An isoleucine with its backbone open to hydrogen bonding lies at the heart of this site, on a strand flanked by helices and a loop. It belongs to our target, an ABM domain-containing protein from Pseudomonadota.

Target: MLLLLAQLQAKTAARGEVKTILERLVASTQDEAGNIFYAVHQQQDQPDNFMVYELYRDQAACDVHLQSEPVTAALQGMEALLENPPVITFCDTLAHTSMKA

Starting nanobody, numbered sequentially along its chain: EVQLVESGGGLVQPGGSLRLSCAASGFTFSNLYMSWVRQAPGKGLEWIGRIKSSGGTNYNPSLKSLVTISRDNSKNTLYLQMNSLRAEDTATYYCAKSLFYIRNGPDNPEFFAYWGQGTTVTVSS

In silico complex, binder last:
């Protein structure tokens, strides 16, 4: 199980558009068999900052997501909306709770 | 429009050195993460390294002793210095740009959005 943690800093004037793009990625990612969980977060004290918590079955499933048209189109569309390119960190999942209802 | 143009490839003898250039246009070069990638004939893409806008570098550990990446922001140019070249360094060399940055590892060339046409380096007697 692989975590992809993404960090994005929107330009202040574009914050709302970045939020909308990221929310659309949640919808498109629901159809990916290799994605276990996908959540978009906004930092409470720095609302231009977004974090995306992504769990995949393995690296191959993560690579499929990153190469998908919805993701590549979103990243290209956000290029002018962000202060810097998104920063991605890959982590191995060591432990997790059982899925709860 | 983003354009990346590599140059400086050619024939070099084993043990030789070569400096490749990448001319960049269509974006602000000084605010950019750039990578060098190579592809040997019949092989997959191999990430060589990257350079931050500030000049900090990260290298593929297997190539770190053979290469140096640098940039000249006043000329919008990225450089790859290669030393002690071997026959296995024969490849097409590309500069490339990703839409994101991988903090804890090498960039993956399959995710690069912008590529140059490449410059070919042949290491042979």
């Amino acid at each position: 199980m692989l975590l992809l943690l993404a960090q994005l800093q929107a330009k202040t004037a574009a914050r709302g558009e970045v939020k909308t793009i990221l929310e659309r990625l949640v919808a498109s990612t629901q159809d990916e068999a290799g994605n276990i969980f996908y959540a978009v977060h906004q930092q409470q004290d720095q609302p231009d900052n977004f974090m995306v918590y992504e769990l995949y079955r393995d690296q191959a499933a993560c690579d499929v997501h990153l190469q998908s048209e919805p993701v590549t189109a979103a990243l290209q569309g956000m290029e002018a909306l962000l202060e810097n390119p998104p920063v991605i960190t890959f982590c191995d999942t060591l432990a997790h709770t059982s899925m709860k209802a | 429009e983003v354009q990346l143009v590599e140059s400086g490839g050619g024939l070099v003898q084993p043990g030789g050195s070569l400096r490749l250039s990448c001319a960049a246009s269509g974006f602000t070069f000084s605010n950019l993460y750039m990578s060098w990638v190579r592809q040997a004939p019949g092989k997959g893409l191999e990430w060589i390294g990257r350079i931050k806008s500030s000049g900090g570098t990260n290298y593929n550990p297997s190539l770190k002793s053979l290469v140096t990446i640098s940039r000249d922001n006043s000329k919008n140019t990225l450089y790859l210095q290669m030393n002690s070249l071997r026959a296995e360094d024969t490849a097409t060399y590309y500069c490339a740009k990703s839409l994101f940055y991988i903090r804890n590892g090498p960039d993956n060339p399959e995710f690069f959005a912008y590529w140059g046409q490449g410059t070919t380096v042949t290491v042979s007697s």

The binder's CDR3 pairs its backbone with target Pro86 and Ile88, while CDR1 sits beside the loop. Every structure and change in binding here comes from computation, with nothing measured at the bench. Each design mutates the baseline, the best binder so far.

What happens with Asn104→Lys, in CDR3, where asparagine rests against target Thr89 and hydrogen-bonds to the backbone of Phe90? Predicted affinity falls sharply. The binder can no longer be placed reliably, perhaps because long, charged lysine cannot reproduce the short amide's bond.

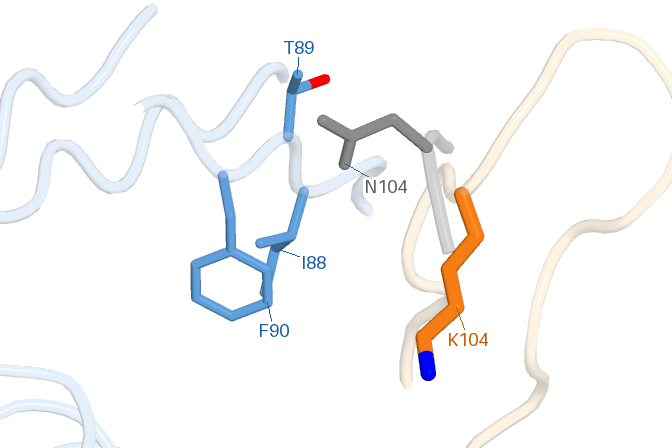
Asn104→Lys, with the old side chain gray, the new one orange, and target Ile88, Thr89 and Phe90 blue. In every panel, a dashed line is a polar contact in that particular model; the text counts only contacts that most of the models share.

How about Tyr33→Arg, replacing a CDR1 ring that lies against target Pro85? Predicted affinity falls, and the binding position becomes uncertain. An aromatic face probably suits proline better than a charged chain does.

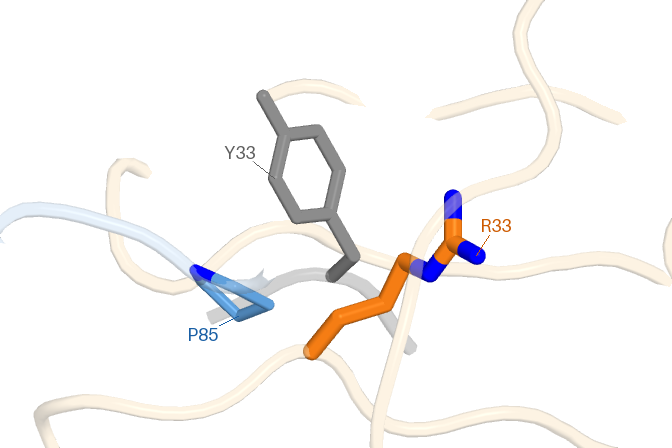
Tyr33→Arg beside target Pro85.

Binder Arg103 hydrogen-bonds to target Gln7, touches Val87 and pairs backbones with Ile88, so what does Arg103→Glu do? Predicted affinity rises, giving a new baseline. Glutamate loses the Gln7 bond but keeps the rest. No added contact explains the gain, though the site may prefer less positive charge.

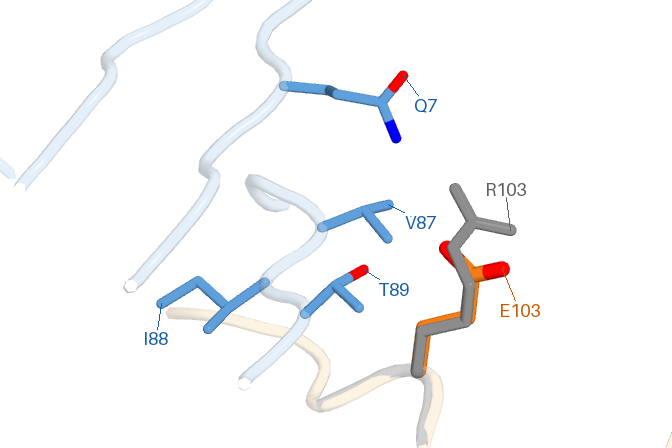
Arg103→Glu near target Gln7, Val87 and Ile88.

What of Phe29→Arg + Asn104→His + Tyr114→Asn, where the phenylalanine grazes target Glu79 and Ala80, the asparagine bonds to Phe90, and the tyrosine leans on and hydrogen-bonds to Glu79? The fall in predicted affinity is large. None of the replacements holds a stable contact, and the lost hydrogen bonds probably contribute.

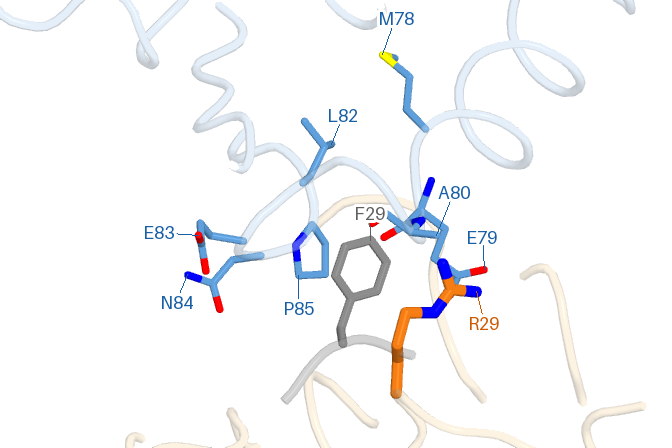
Phe29→Arg near target Glu79, Ala80 and Asn84.

Where does Tyr33→Phe + Leu99→Thr + Asn104→Phe lead, when the original residues meet target Pro85, the helical pair Leu75 and Gln76, and the strand, respectively? Predicted affinity falls steeply. Binder Phe33 and Thr99 keep their partners, the latter adding target Glu79, but Phe104 finds none. Binder Phe100 also loses target Leu66, and Tyr114 its bond to Glu79. The missing amide is a plausible cause, though not isolated here.

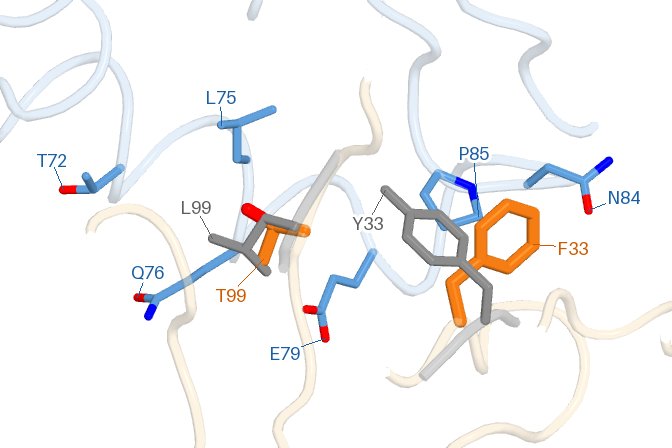
Leu99→Thr + Tyr33→Phe with target Leu75, Gln76, Glu79 and Pro85.

And Phe29→Ile + Ile102→Asn + Glu103→Asp, at positions that respectively skim target Glu79 and Ala80, press on Phe90, and meet Val87 and Ile88? Here predicted affinity falls. Binder Ile29 makes no lasting contact, while Asn102 and Asp103 keep their partners. Nearby packing shuffles, and binder Phe111 loses target Asp63. Polar asparagine may suit the Phe90 ring poorly, but any of the three could be responsible.

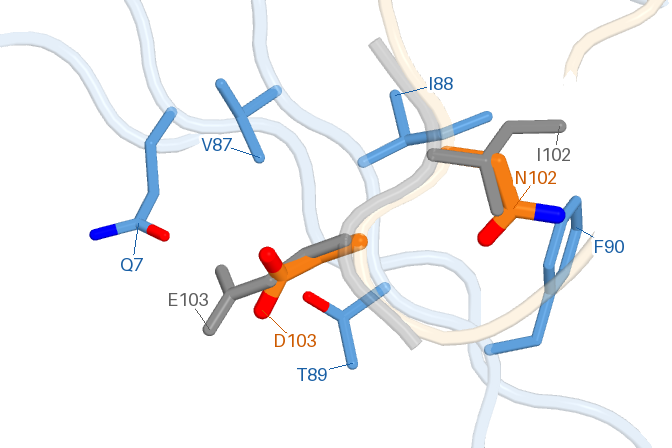
Glu103→Asp + Ile102→Asn along target Val87, Ile88 and Phe90.

What would you expect from Phe29→Leu + Ile102→Gly + Tyr114→Lys, changing residues that respectively brush target Glu79 and Ala80, cover Phe90, and bond to Glu79? Predicted affinity falls a long way, and no dependable complex emerges. Glycine removes a packing surface and may loosen CDR3, though its share is unknown.

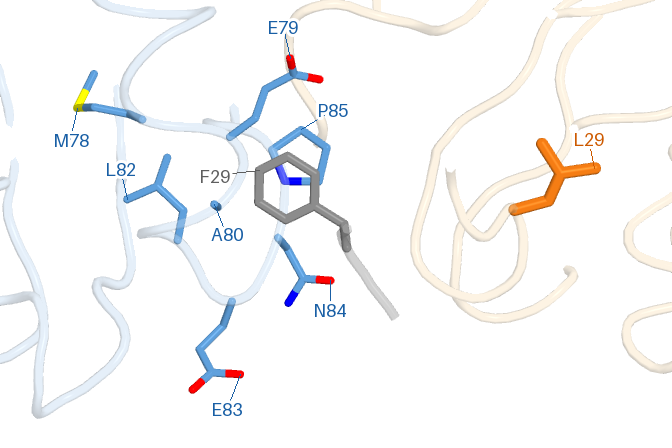
Phe29→Leu, laid onto the baseline's pose, near target Glu79 and Ala80.

How does Phe29→Ser + Asn104→Asp + Tyr114→Asn fare, altering that same light touch and the residues bonded to target Phe90 and Glu79? A large fall in predicted affinity follows, with none of the three steadily engaged. Aspartate has asparagine's shape but lacks its hydrogen-bond donor, which may matter at position 104.

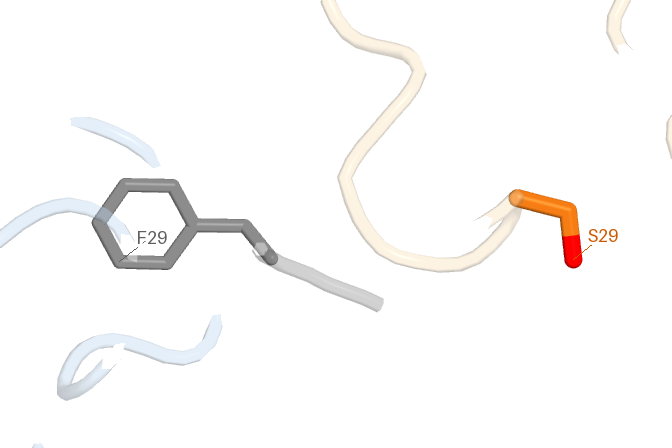
Phe29→Ser, with the old binder laid onto the new pose and no target residue close enough to draw.

What comes of Leu99→His + Phe100→Met + Tyr101→Gln? The leucine touches target Leu75 and Gln76; the phenylalanine nestles among Leu66, Leu75, Pro86 and Ile88; the tyrosine touches Val87 and pairs backbones with Pro86 and Ile88. Predicted affinity holds about level, so the baseline stays. Binder His99 keeps target Leu75, Met100 keeps all but Pro86, and Gln101 retains its contacts and adds Pro85. Elsewhere, contacts come and go. Preserved backbone pairing and a still hydrophobic position 100 may explain the tolerance.

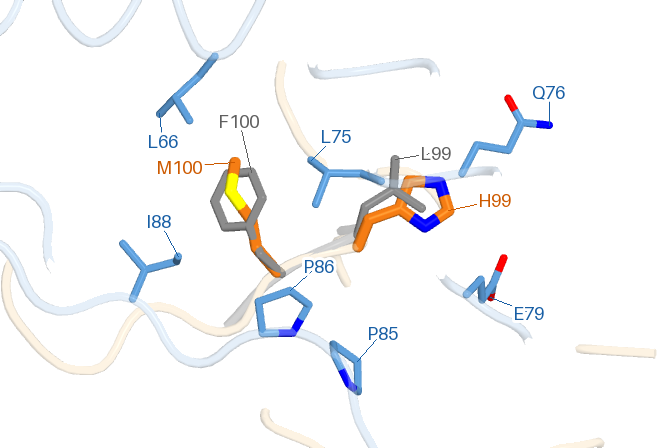
Phe100→Met + Leu99→His among target Leu66, Leu75, Gln76 and Ile88.

Does Thr28→Gln matter, at a CDR1 position just reaching target Ala80? Predicted affinity hardly moves, and threonine stays. Glutamine merely grazes target Lys11, suggesting a peripheral position.

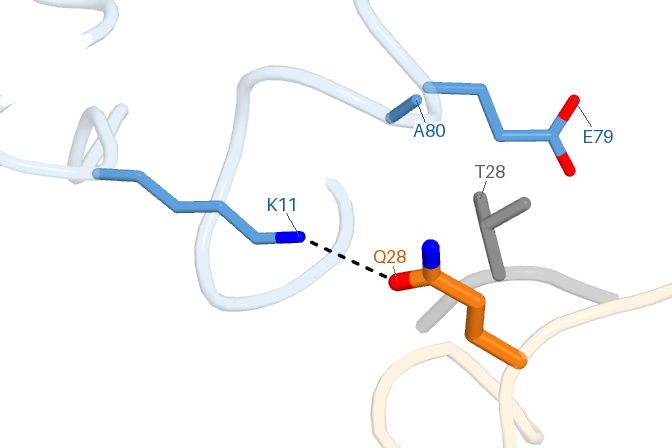
Thr28→Gln near target Lys11, Glu79 and Ala80.

What about Tyr101→Asp, where tyrosine lies on target Val87 and shares backbone bonds with Pro86 and Ile88? Predicted affinity rises, and the mutation joins the baseline. Aspartate keeps the backbone bonds and touches Pro85 instead of Val87. Some contacts disappear, including binder Lys97's salt bridge to target Glu79, so contacts alone do not explain the gain. Negative charge may again help.

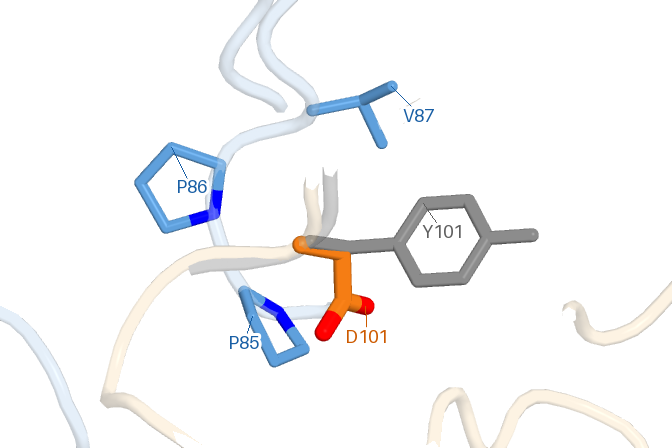
Tyr101→Asp beside target Pro85, Pro86 and Val87.

And Asn108→Asp, farther along CDR3, where asparagine lightly touches target Asp63 and Gln67? This time predicted affinity falls. Aspartate brushes only Gln67, and binder Phe100 loses target Leu66. Repulsion from Asp63 is a likely reason.

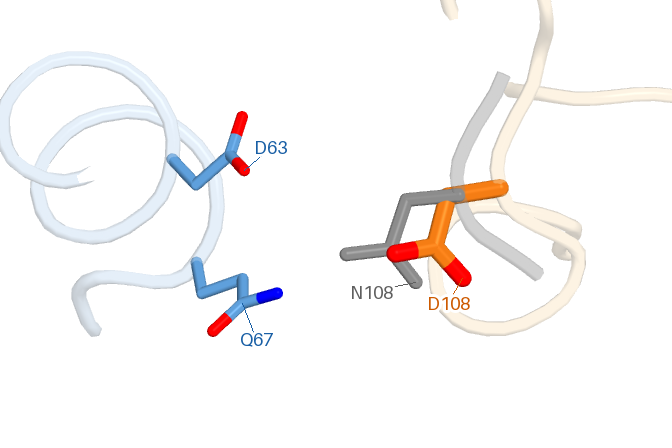
Asn108→Asp near target Asp63 and Gln67.

What follows from Asn31→Ser + Leu32→Asn + Gly105→Ser, when the asparagine hydrogen-bonds to target Asn84 and the others lack steady partners? A rise in predicted affinity makes this the baseline. Binder Ser31 skims target Glu83, Asn84 and Pro85, while binder Asn32 settles against Pro85 and Ser105 grazes Phe90. CDR1 may fit the loop better, but no single mutation can claim the credit.

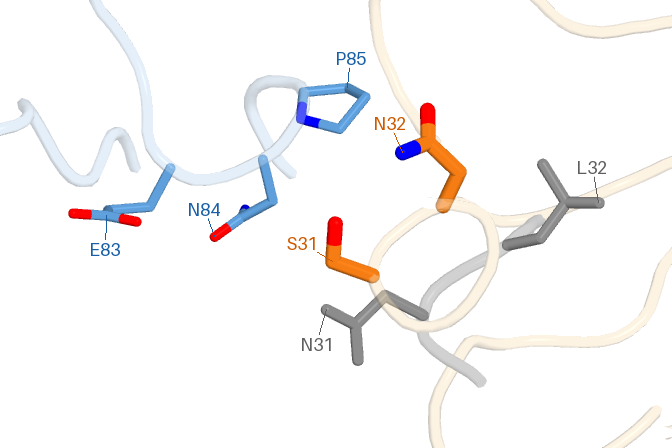
Asn31→Ser + Leu32→Asn beside target Glu83, Asn84 and Pro85.

Does Ser31→Thr make a difference, where serine skims that target loop? Predicted affinity is essentially unchanged, and serine remains. Threonine makes the same faint contacts, so its extra methyl probably has little to do.

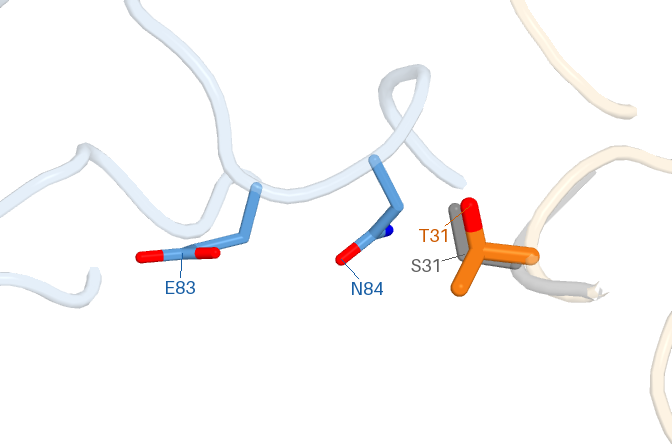
Ser31→Thr near target Glu83 and Asn84.

How does Asn32→Ile turn out, with asparagine resting on target Pro85? Predicted affinity falls. Isoleucine still touches the proline, so contacts offer no explanation. A small polar residue may simply suit this loop's polar surroundings better.

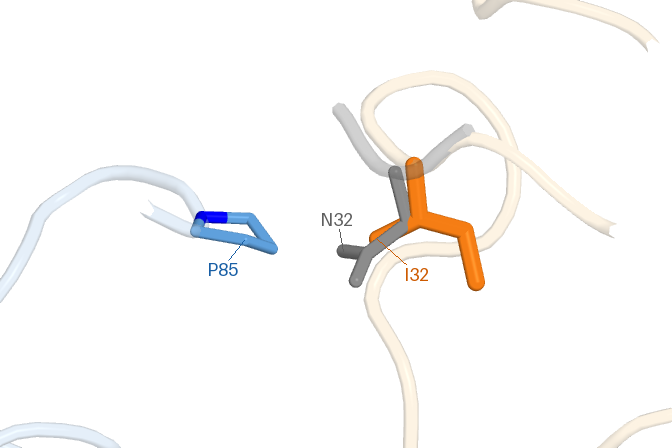
Asn32→Ile against target Pro85.

What happens with Asn32→Ser + Asn104→Leu + Phe111→Met, where the asparagines meet target Pro85 and the strand, and the phenylalanine covers Asp63, Leu66 and Gln67? Predicted affinity falls heavily, leaving no trustworthy placement. Leucine cannot replace the amide's hydrogen bond, and the other mutations may add to the cost.

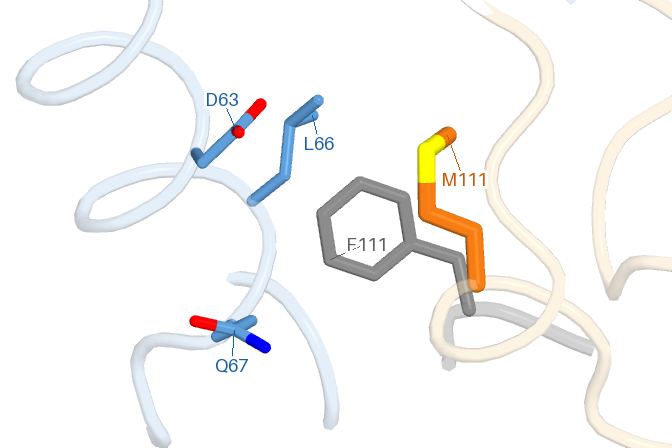
Phe111→Met, laid onto the baseline's pose, near target Asp63, Leu66 and Gln67.

The best design carries Asn31→Ser + Leu32→Asn + Tyr101→Asp + Arg103→Glu + Gly105→Ser. Its interface is confidently modelled, with predicted affinity far above the start's.

Its sequence: EVQLVESGGGLVQPGGSLRLSCAASGFTFSSNYMSWVRQAPGKGLEWIGRIKSSGGTNYNPSLKSLVTISRDNSKNTLYLQMNSLRAEDTATYYCAKSLFDIENSPDNPEFFAYWGQGTTVTVSS

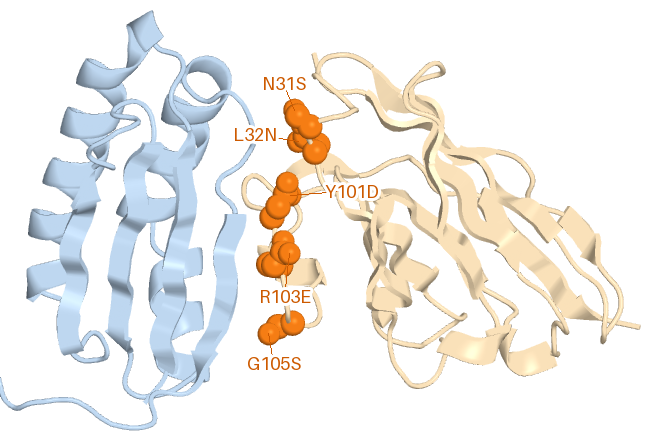
The final complex, target pale blue and binder pale orange, with side chains that differ from the start as orange spheres.

So what does this target want? The predictions favor a CDR3 whose positions 101 and 103 pair backbones with target Pro86 and Ile88, with aspartate and glutamate, respectively, doing best. They favor binder Asn104, bonded to the backbone of target Phe90: every design replacing it fares far worse, although only lysine is tested alone.

Around that core, the favored binder sets hydrophobic Leu99 and Phe100 against target Leu75, Ile102 against Phe90, and Phe111 against Leu66, with some latitude at 99 and 100. Binder Glu110 and Tyr114 hydrogen-bond to target Gln67 and Glu79. These roles rest on modelled contacts, since none of those positions is mutated alone. In CDR1, the predictions prefer asparagine to isoleucine at 32, tolerate modest changes at 28 and 31, and disfavor arginine at 33. They also discourage adding acids indiscriminately, particularly at binder position 108, next to target Asp63.